Nanobody design against the sulfur reduction protein DsrE

A tryptophan next to the C-terminus is the most distinctive residue of this site on the sulfur reduction protein DsrE. It lies on a short strand, near a helix that carries both hydrophobic and acidic side chains. The structures and binding changes described here are a computational model's predictions, and none was observed experimentally.

Target sequence: MNAAPGADSGVAGTADDRPPQVVLIESQGWCAPVDAGLRRDAVAQARAGRAVLMYLIEDACVLARPGSDAALDELRQAGGRLLVDRFSLEQRGLAGIPLAPGARVADMDELAELVVRPDIQVVWH

Starting nanobody: EVQLVESGGGLVQAGESLRLSCAASGSIAGANFMGWYRQPPGKQREGVAAILRSGTIAYAESVKGRFAISKANAKNTVYLQMNSLRPEDTAVYYCKVNIRGRDYWGQGTQVTVSS

Here is the predicted structure of the unmutated complex.
């Protein structure tokens, strides 16, 4: 399971269509004491060819703005996908904000469908 | 360290119901999600149902409309109500809880559905 056909398809900067192998959930924004370690791990895994999806919830939803976090820009460039939770945005008055290129708004139903799958590695911070 | 104990499995006839319980030995108040998974004879483990901390629920397509996951926070217990059971539901059923990014699994409970 180490092959990365999507990474070798010649599609630069485009989201990977494969089912994700790793889902990383980030719940804390810039002000948290936690550094960008989770986001850097996501980049490293995507560059190693794994299908990576990062899901932003709660206070981390602010990271979905363009240029807000360099590691998330690197993730997208490496083929990783970025989702931001609609409810989290609405709770914070951020519905309709501009999103980083390739990011999209998603619902918690989509996250639940991922965690019910036994073959996806889930890392939740 | 959290220990999970599943119960409620057994032998039933097709069309009958069972309710599985998963009791945690410690606090699961930080759990990101809880779920049920199953391993049919000779097959790989597959997902059945999951409930997120938010209350959002997902089911495997094969069980939608027949199974229901729920939880009782005061009892540190998650449940799986299984209705209209079919022989293909025969499996060892496992409970999982994710706390601070780490999965904890129960030992499993056998469900056998005869035709």
């Amino acid at each position: 399971m180490n092959a990365a056909p999507g990474a070798d398809s010649g599609v630069a900067g485009t989201a990977d269509d494969r089912p994700p192998q790793v889902v990383l959930i980030e719940s804390q924004g810039w002000c948290a004491p936690v550094d960008a370690g989770l986001r850097r791990d996501a980049v490293a895994q995507a560059r190693a060819g794994r299908a990576v999806l990062m899901y932003l919830i709660e206070d981390a939803c602010v990271l979905a703005r363009p240029g807000s976090d360099a590691a998330l820009d690197e993730l997208r460039q490496a083929g990783g996908r970025l989702l931001v939770d609609r409810f989290s945005l609405e709770q914070r008055g951020l519905a309709g904000i501009p999103l980083a290129p390739g990011a999209r708004v998603a619902d918690m139903d989509e996250l639940a469908e991922l965690v019910v799958r036994p073959d996806i590695q889930v890392v939740w911070h | 360290e959290v220990q999970l104990v599943e119960s409620g499995g057994g032998l039933v006839q097709a069309g009958e119901s069972l309710r599985l319980s998963c009791a945690a030995s410690g606090s699961i108040a930080g759990a990101n999600f809880m779920g049920w998974y199953r391993q049919p004879p000779g097959k790989q483990r597959e997902g059945v149902a999951a409930i997120l901390r938010s209350g959002t629920i997902a089911y495997a397509e094969s069980v939608k409309g027949r199974f229901a996951i729920s939880k009782a926070n005061a009892k540190n217990t998650v449940y799986l109500q299984m209705n209209s059971l079919r022989p293909e539901d025969t499996a060892v059923y496992y409970c999982k809880v994710n706390i601070r990014g780490r999965d904890y699994w129960g030992q499993g409970t056998q469900v056998t559905v005869s035709s």

Residues are numbered sequentially along each chain, without an antibody numbering scheme. At the start, the binder's Asn32, Phe33 and Leu52 lay against that tryptophan, Trp124. The binder's CDR2 ran along the target helix from Met108 to Val116, and its Arg53 formed a salt bridge with the target's Glu58. Framework Tyr37 hydrogen-bonded to the backbone of the target's Val115 and rested on Val116 and Pro118. Each trial made one or more swaps in the current lead, the best design up to that point.

Trial 1 made Y59V in CDR2, and the variant was predicted to perform on par with the current lead, still the starting design. The tyrosine had only grazed the target's Glu113, and valine made no lasting contact, so there was apparently little to lose. Tyr59 stayed.

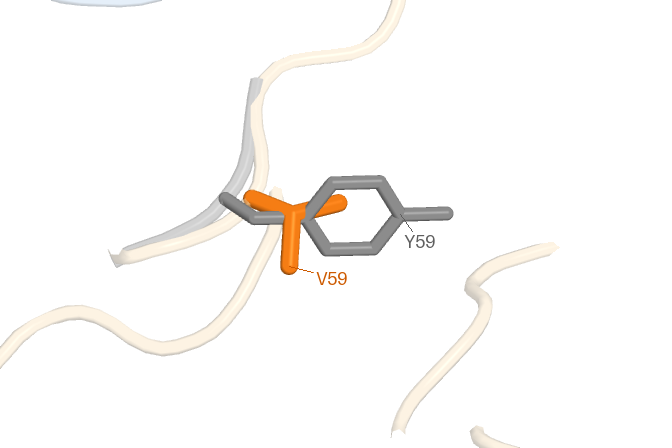
Y59V, with no target residue near enough to draw; close-ups show the old side chain in gray, the new one in orange and target residues in blue. Each close-up shows one of several predicted models, with close polar atoms joined by dashes; the text counts only contacts that most of the models share.

Trial 2, L52Y in CDR2, yielded a binder expected to grip the target far less firmly. Leucine had nestled among the target's Leu111, Ala112, Val115 and Trp124, whereas the tyrosine variant could not be placed with confidence. A long, rigid ring with a polar tip was probably a poor fit for this hydrophobic hollow. Leu52 stayed.

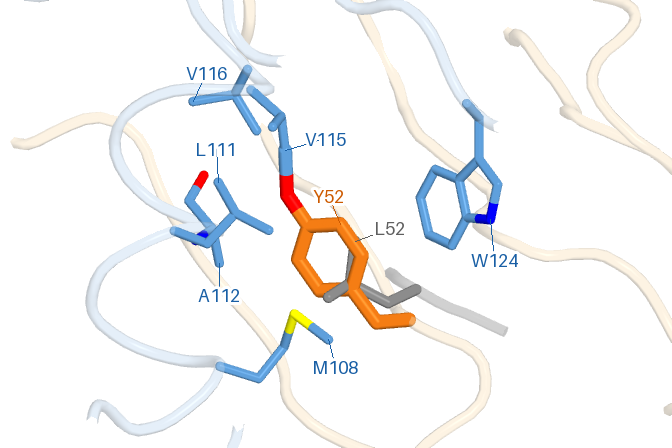
L52Y with the target's Leu111, Ala112, Val115 and Trp124.

Trial 3 made F33Y in CDR1, and modelled binding moved upward. Tyrosine kept phenylalanine's contacts with the target's Val115 and Trp124 and also reached Val122. The added hydroxyl formed no identified hydrogen bond, so the gain may have come from fuller packing against the strand. This variant became the current lead.

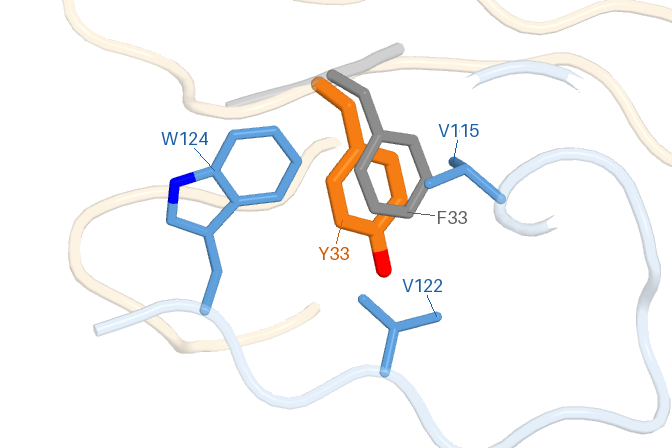
F33Y with the target's Val115, Val122 and Trp124.

For trial 4, G101M in CDR3, the predicted binding outlook was positive. Glycine had merely brushed the target's Trp124, while methionine lay against the terminal His125. A flexible side chain plausibly covered surface that glycine could not reach. Met101 was carried forward.

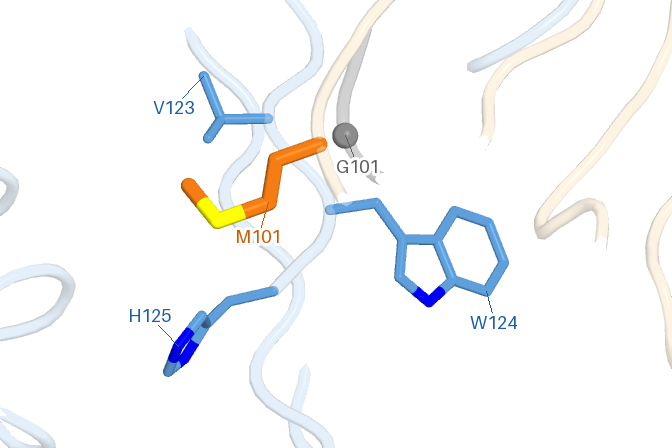
G101M with the target's Val123, Trp124 and His125.

Trial 5 made S54N in CDR2, and the variant performed about as well as the current lead in the model. Asparagine sat more closely against the target's Met108 than serine had, but a small polar amide has little to offer a methionine. The swap was set aside.

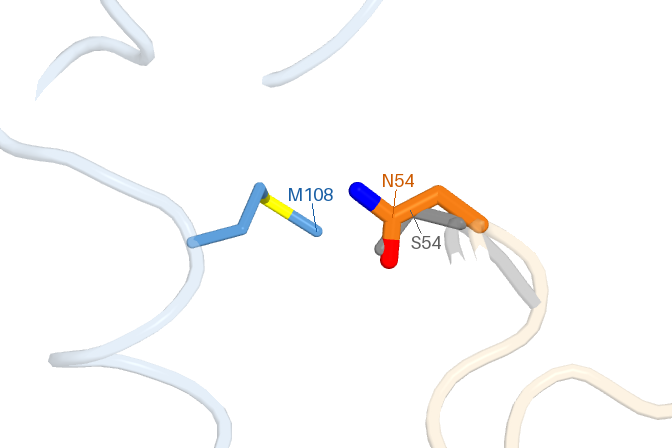
S54N with the target's Met108.

Trial 6, R53Y+S54N+N98Y, yielded a binder predicted to grip the target more firmly. In CDR2, Tyr53 replaced the salt bridge to the target's Glu58 with a hydrogen bond and laid its ring against the target's Ile57, Met108 and Trp124. In CDR3, where Asn98 had hardly reached Trp124, Tyr98 packed against the target's Val123 and Trp124 and hydrogen-bonded to the latter's backbone. The binder's Asn54 only skimmed Met108, and its Leu52 exchanged contact with Val115 for Met108.

Since S54N had been neutral alone, the tyrosines were the likelier source of the gain, each pairing a broad ring with a hydrogen bond. Their shares could not be separated. All three swaps entered the current lead.

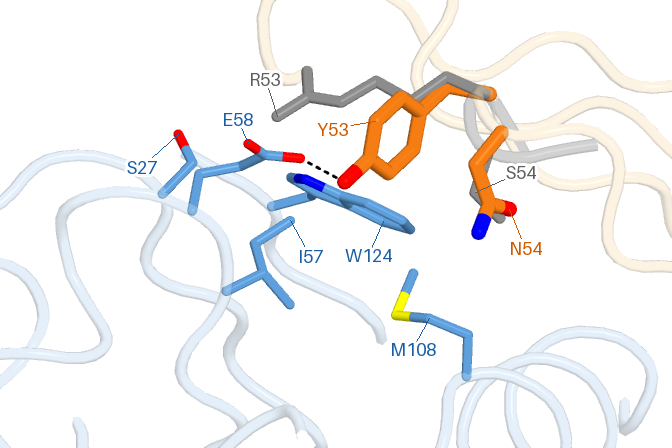
R53Y+S54N with the target's Ile57, Glu58, Met108 and Trp124.

Trial 7 made the reversion M101G, and computed binding moved neither up nor down. The contact with the target's His125 vanished, leaving glycine's faint touch on Trp124. Methionine's earlier benefit thus seemed to depend on context, perhaps mattering less once the binder's Tyr98 held the same strand. The current lead kept Met101.

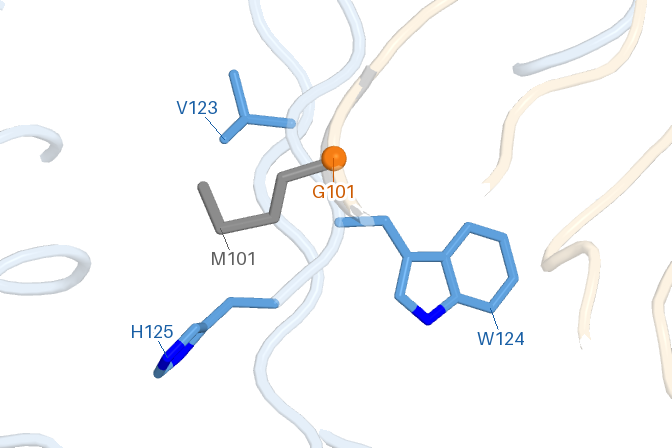
M101G with the target's Val123, Trp124 and His125.

For trial 8, T56H in CDR2, the predicted outlook was neutral. Threonine had rested on the target's Met108 and Asp109. Histidine kept the Met108 contact and hydrogen-bonded to Asp109, and the binder's Ala58 picked up the target's Val116. An exposed hydrogen bond competes with water, which may explain the lack of gain. Thr56 stayed.

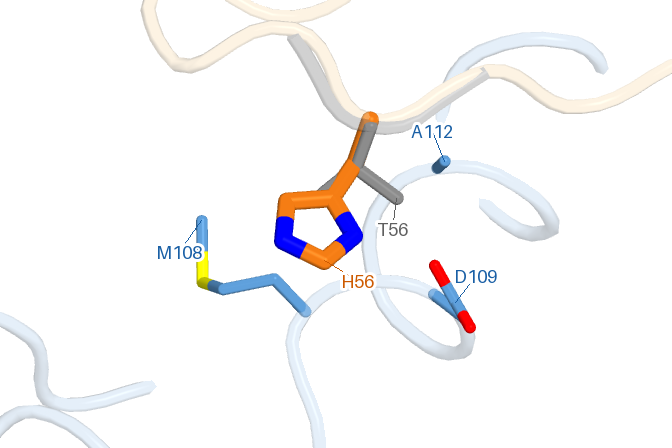
T56H with the target's Met108, Asp109 and Ala112.

Trial 9 made T56E, and the variant was predicted to perform far worse than the current lead. Threonine's hold on the target's Met108 and Asp109 gave way to a complex with no reliable arrangement. Because the bulkier histidine had been tolerated, repulsion between glutamate and Asp109 was a likelier cause than size. The swap was dropped.

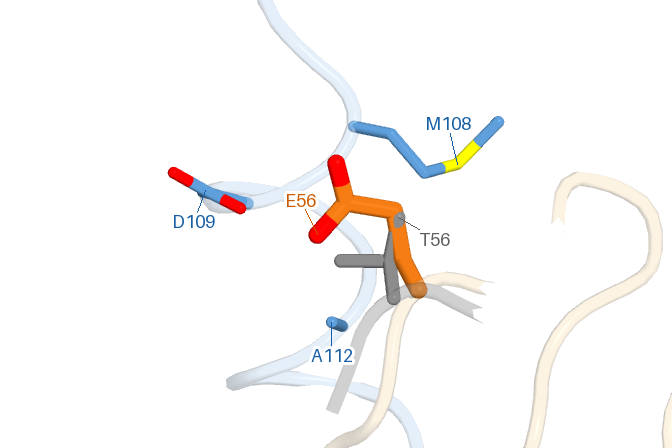
T56E with the target's Met108, Asp109 and Ala112.

Trial 10, I57A+A58I+Y98N, yielded a binder expected to grip far less firmly. In CDR2, the binder's position 57 lost its marginal contact with the target's Ala112, while Ile58 kept alanine's contacts with Ala112 and Glu113 and added Val116. Asn98 gave up tyrosine's backbone hydrogen bond and its packing on the target strand, retaining only a glancing touch on Trp124. That was the most visible loss, although crowding by Ile58 could also have contributed. None of the swaps was kept.

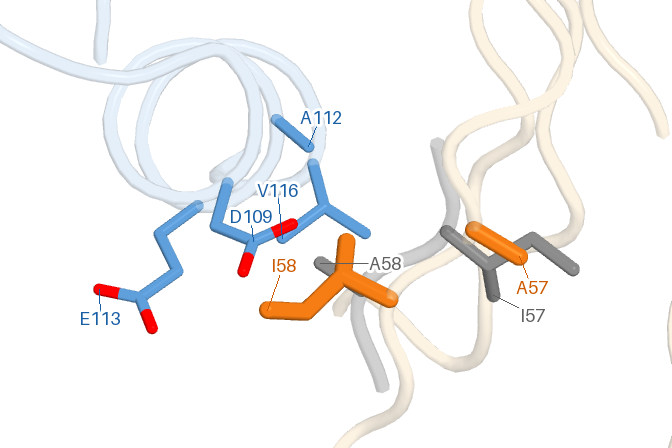
I57A+A58I with the target's Asp109, Ala112, Glu113 and Val116.

Trial 11 made G30S+T56S+A58S, and modelled binding moved sharply downward. Gly30 in CDR1 had made no stable contact, while the binder's Thr56 and Ala58 had both lain on the target helix. With the serines, no trustworthy pose emerged. Making that face more polar may have weakened its packing, or losing glycine may have altered CDR1, but no swap was isolated. The current lead was unchanged.

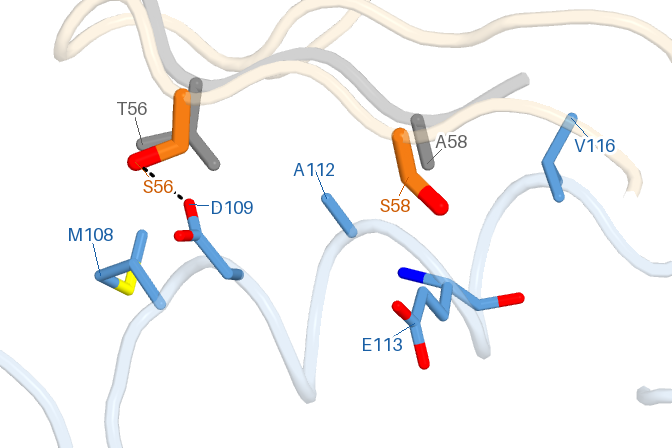
T56S+A58S with the target's Met108, Asp109, Ala112, Glu113 and Val116.

For trial 12, Y98R, the predicted outlook was strongly negative. Arginine preserved the backbone hydrogen bond and the packing on the target's Trp124, but lost Val123. Elsewhere, the binder's Tyr37 lost the target's Val116, while its Leu52 and Asn54 gained Val115 and Met108, respectively. The hydrogen bond was evidently not enough, which suggested that an uncharged ring covering the strand mattered here. Tyr98 stayed.

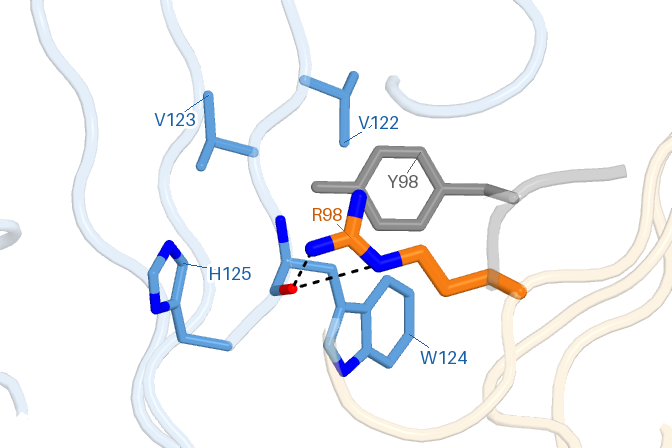
Y98R with the target's Val122, Val123, Trp124 and His125.

Trial 13 made I57M in CDR2, and the variant's computed performance was level with the current lead's. Both side chains only skirted the target's Ala112, consistent with a position peripheral to the interface. The binder kept Ile57.

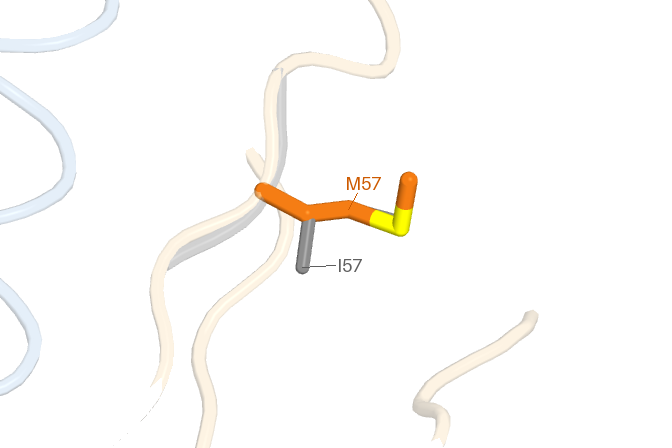
I57M, with no target residue near enough to draw.

Trial 14, Y33M+A50M+T56F, yielded a binder predicted to grip much less firmly. Met33 kept the target's Val115 but lost Trp124. In CDR2, Met50 added the target's Ala112 and Val115 to alanine's Val116 contact, and Phe56 added Ala112 to Met108 and Asp109. The binder's Ala58, however, came away from Ala112 and Glu113. The larger side chains may have propped CDR2 off the helix, or the missing ring at position 33 may have been the main cost. All were discarded.

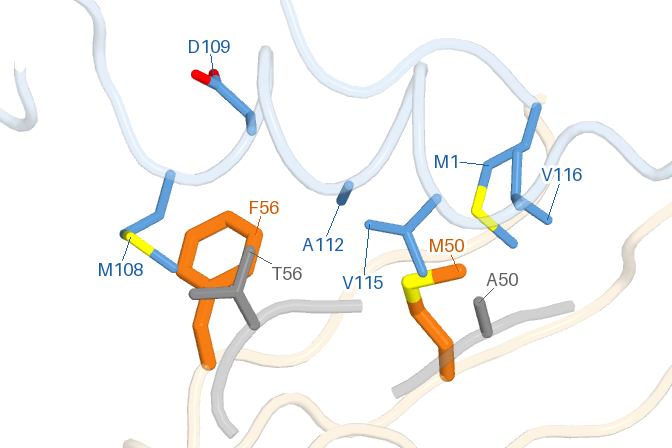
A50M+T56F with the target's Met108, Asp109, Ala112, Val115 and Val116.

Trial 15 made L52D+Y53Q+Y59F, and modelled binding moved far downward. No dependable pose was found, so the new contacts were unknown. Aspartate put a charge where leucine had met the target's Met108, Leu111, Ala112 and Trp124, and glutamine removed the ring that had spanned the target's Ile57, Met108 and Trp124. Either seemed a likelier cause than the swap at peripheral position 59. None was adopted.

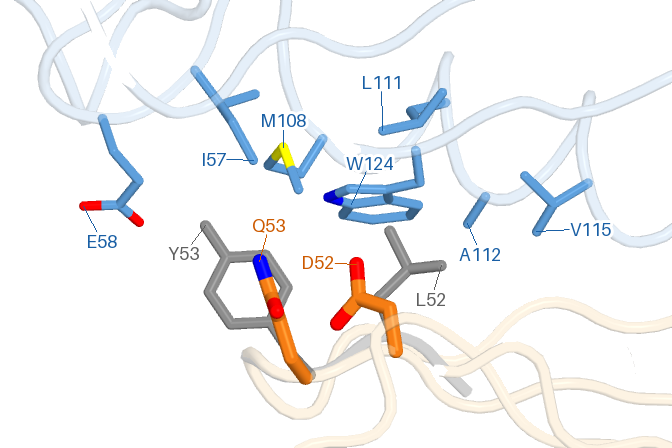
L52D+Y53Q laid onto the earlier design's pose, with the target's Ile57, Glu58, Met108, Leu111, Ala112, Val115 and Trp124.

For trial 16, N32D+Y33P+T56Q, the predicted outlook was strongly negative. The binder's Asn32 and Tyr33 had both touched the target's Trp124, and its Thr56 had sat on Met108 and Asp109. The variant had no convincing placement. Proline removed a ring suited to packing on tryptophan and may have distorted CDR1, though the new charge or the glutamine could have shared the blame. The current lead stood.

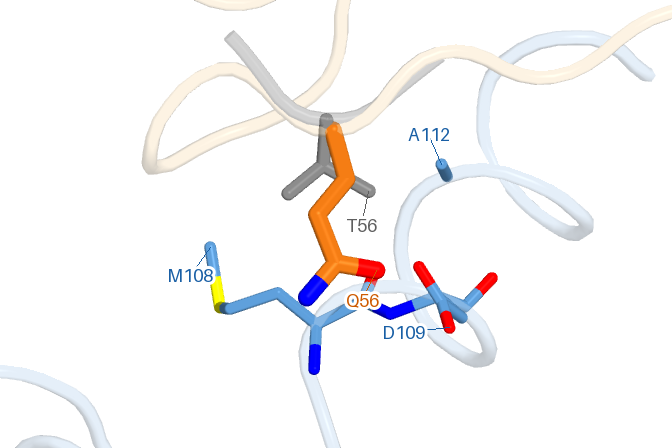
T56Q laid onto the earlier design's pose, with the target's Met108, Asp109 and Ala112.

The best design overall came from trial 6 and carried F33Y+R53Y+S54N+N98Y+G101M. It was predicted to bind far better than the start, with a confidently modelled interface.

Final nanobody: EVQLVESGGGLVQAGESLRLSCAASGSIAGANYMGWYRQPPGKQREGVAAILYNGTIAYAESVKGRFAISKANAKNTVYLQMNSLRPEDTAVYYCKVYIRMRDYWGQGTQVTVSS

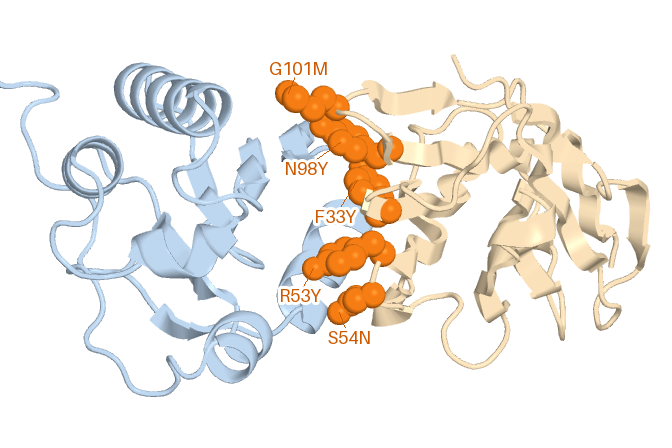
The final complex, with the target in pale blue, the binder in pale orange and side chains that differ from the start as orange spheres.

The predictions favored surrounding the target's Trp124 with aromatic side chains, namely tyrosines at binder positions 33, 53 and 98. Tyr53 and Tyr98 also supplied hydrogen bonds, to the target's Glu58 and the Trp124 backbone. Against the target helix, they favored a compact hydrophobic leucine at 52 and a small or moderate, non-acidic residue at 56. The best design also retained Ala50, Ala58 and Tyr37 there, though none was tested alone. Binder positions 54, 57 and 59 tolerated the single swaps tried, and methionine at 101 was dispensable once the tyrosines were present. The predictions argued against tyrosine at 52, arginine at 98 and an acid facing the target's Asp109. Less certainly, they disfavored removing the rings around Trp124 or adding bulk at several helix-facing positions at once.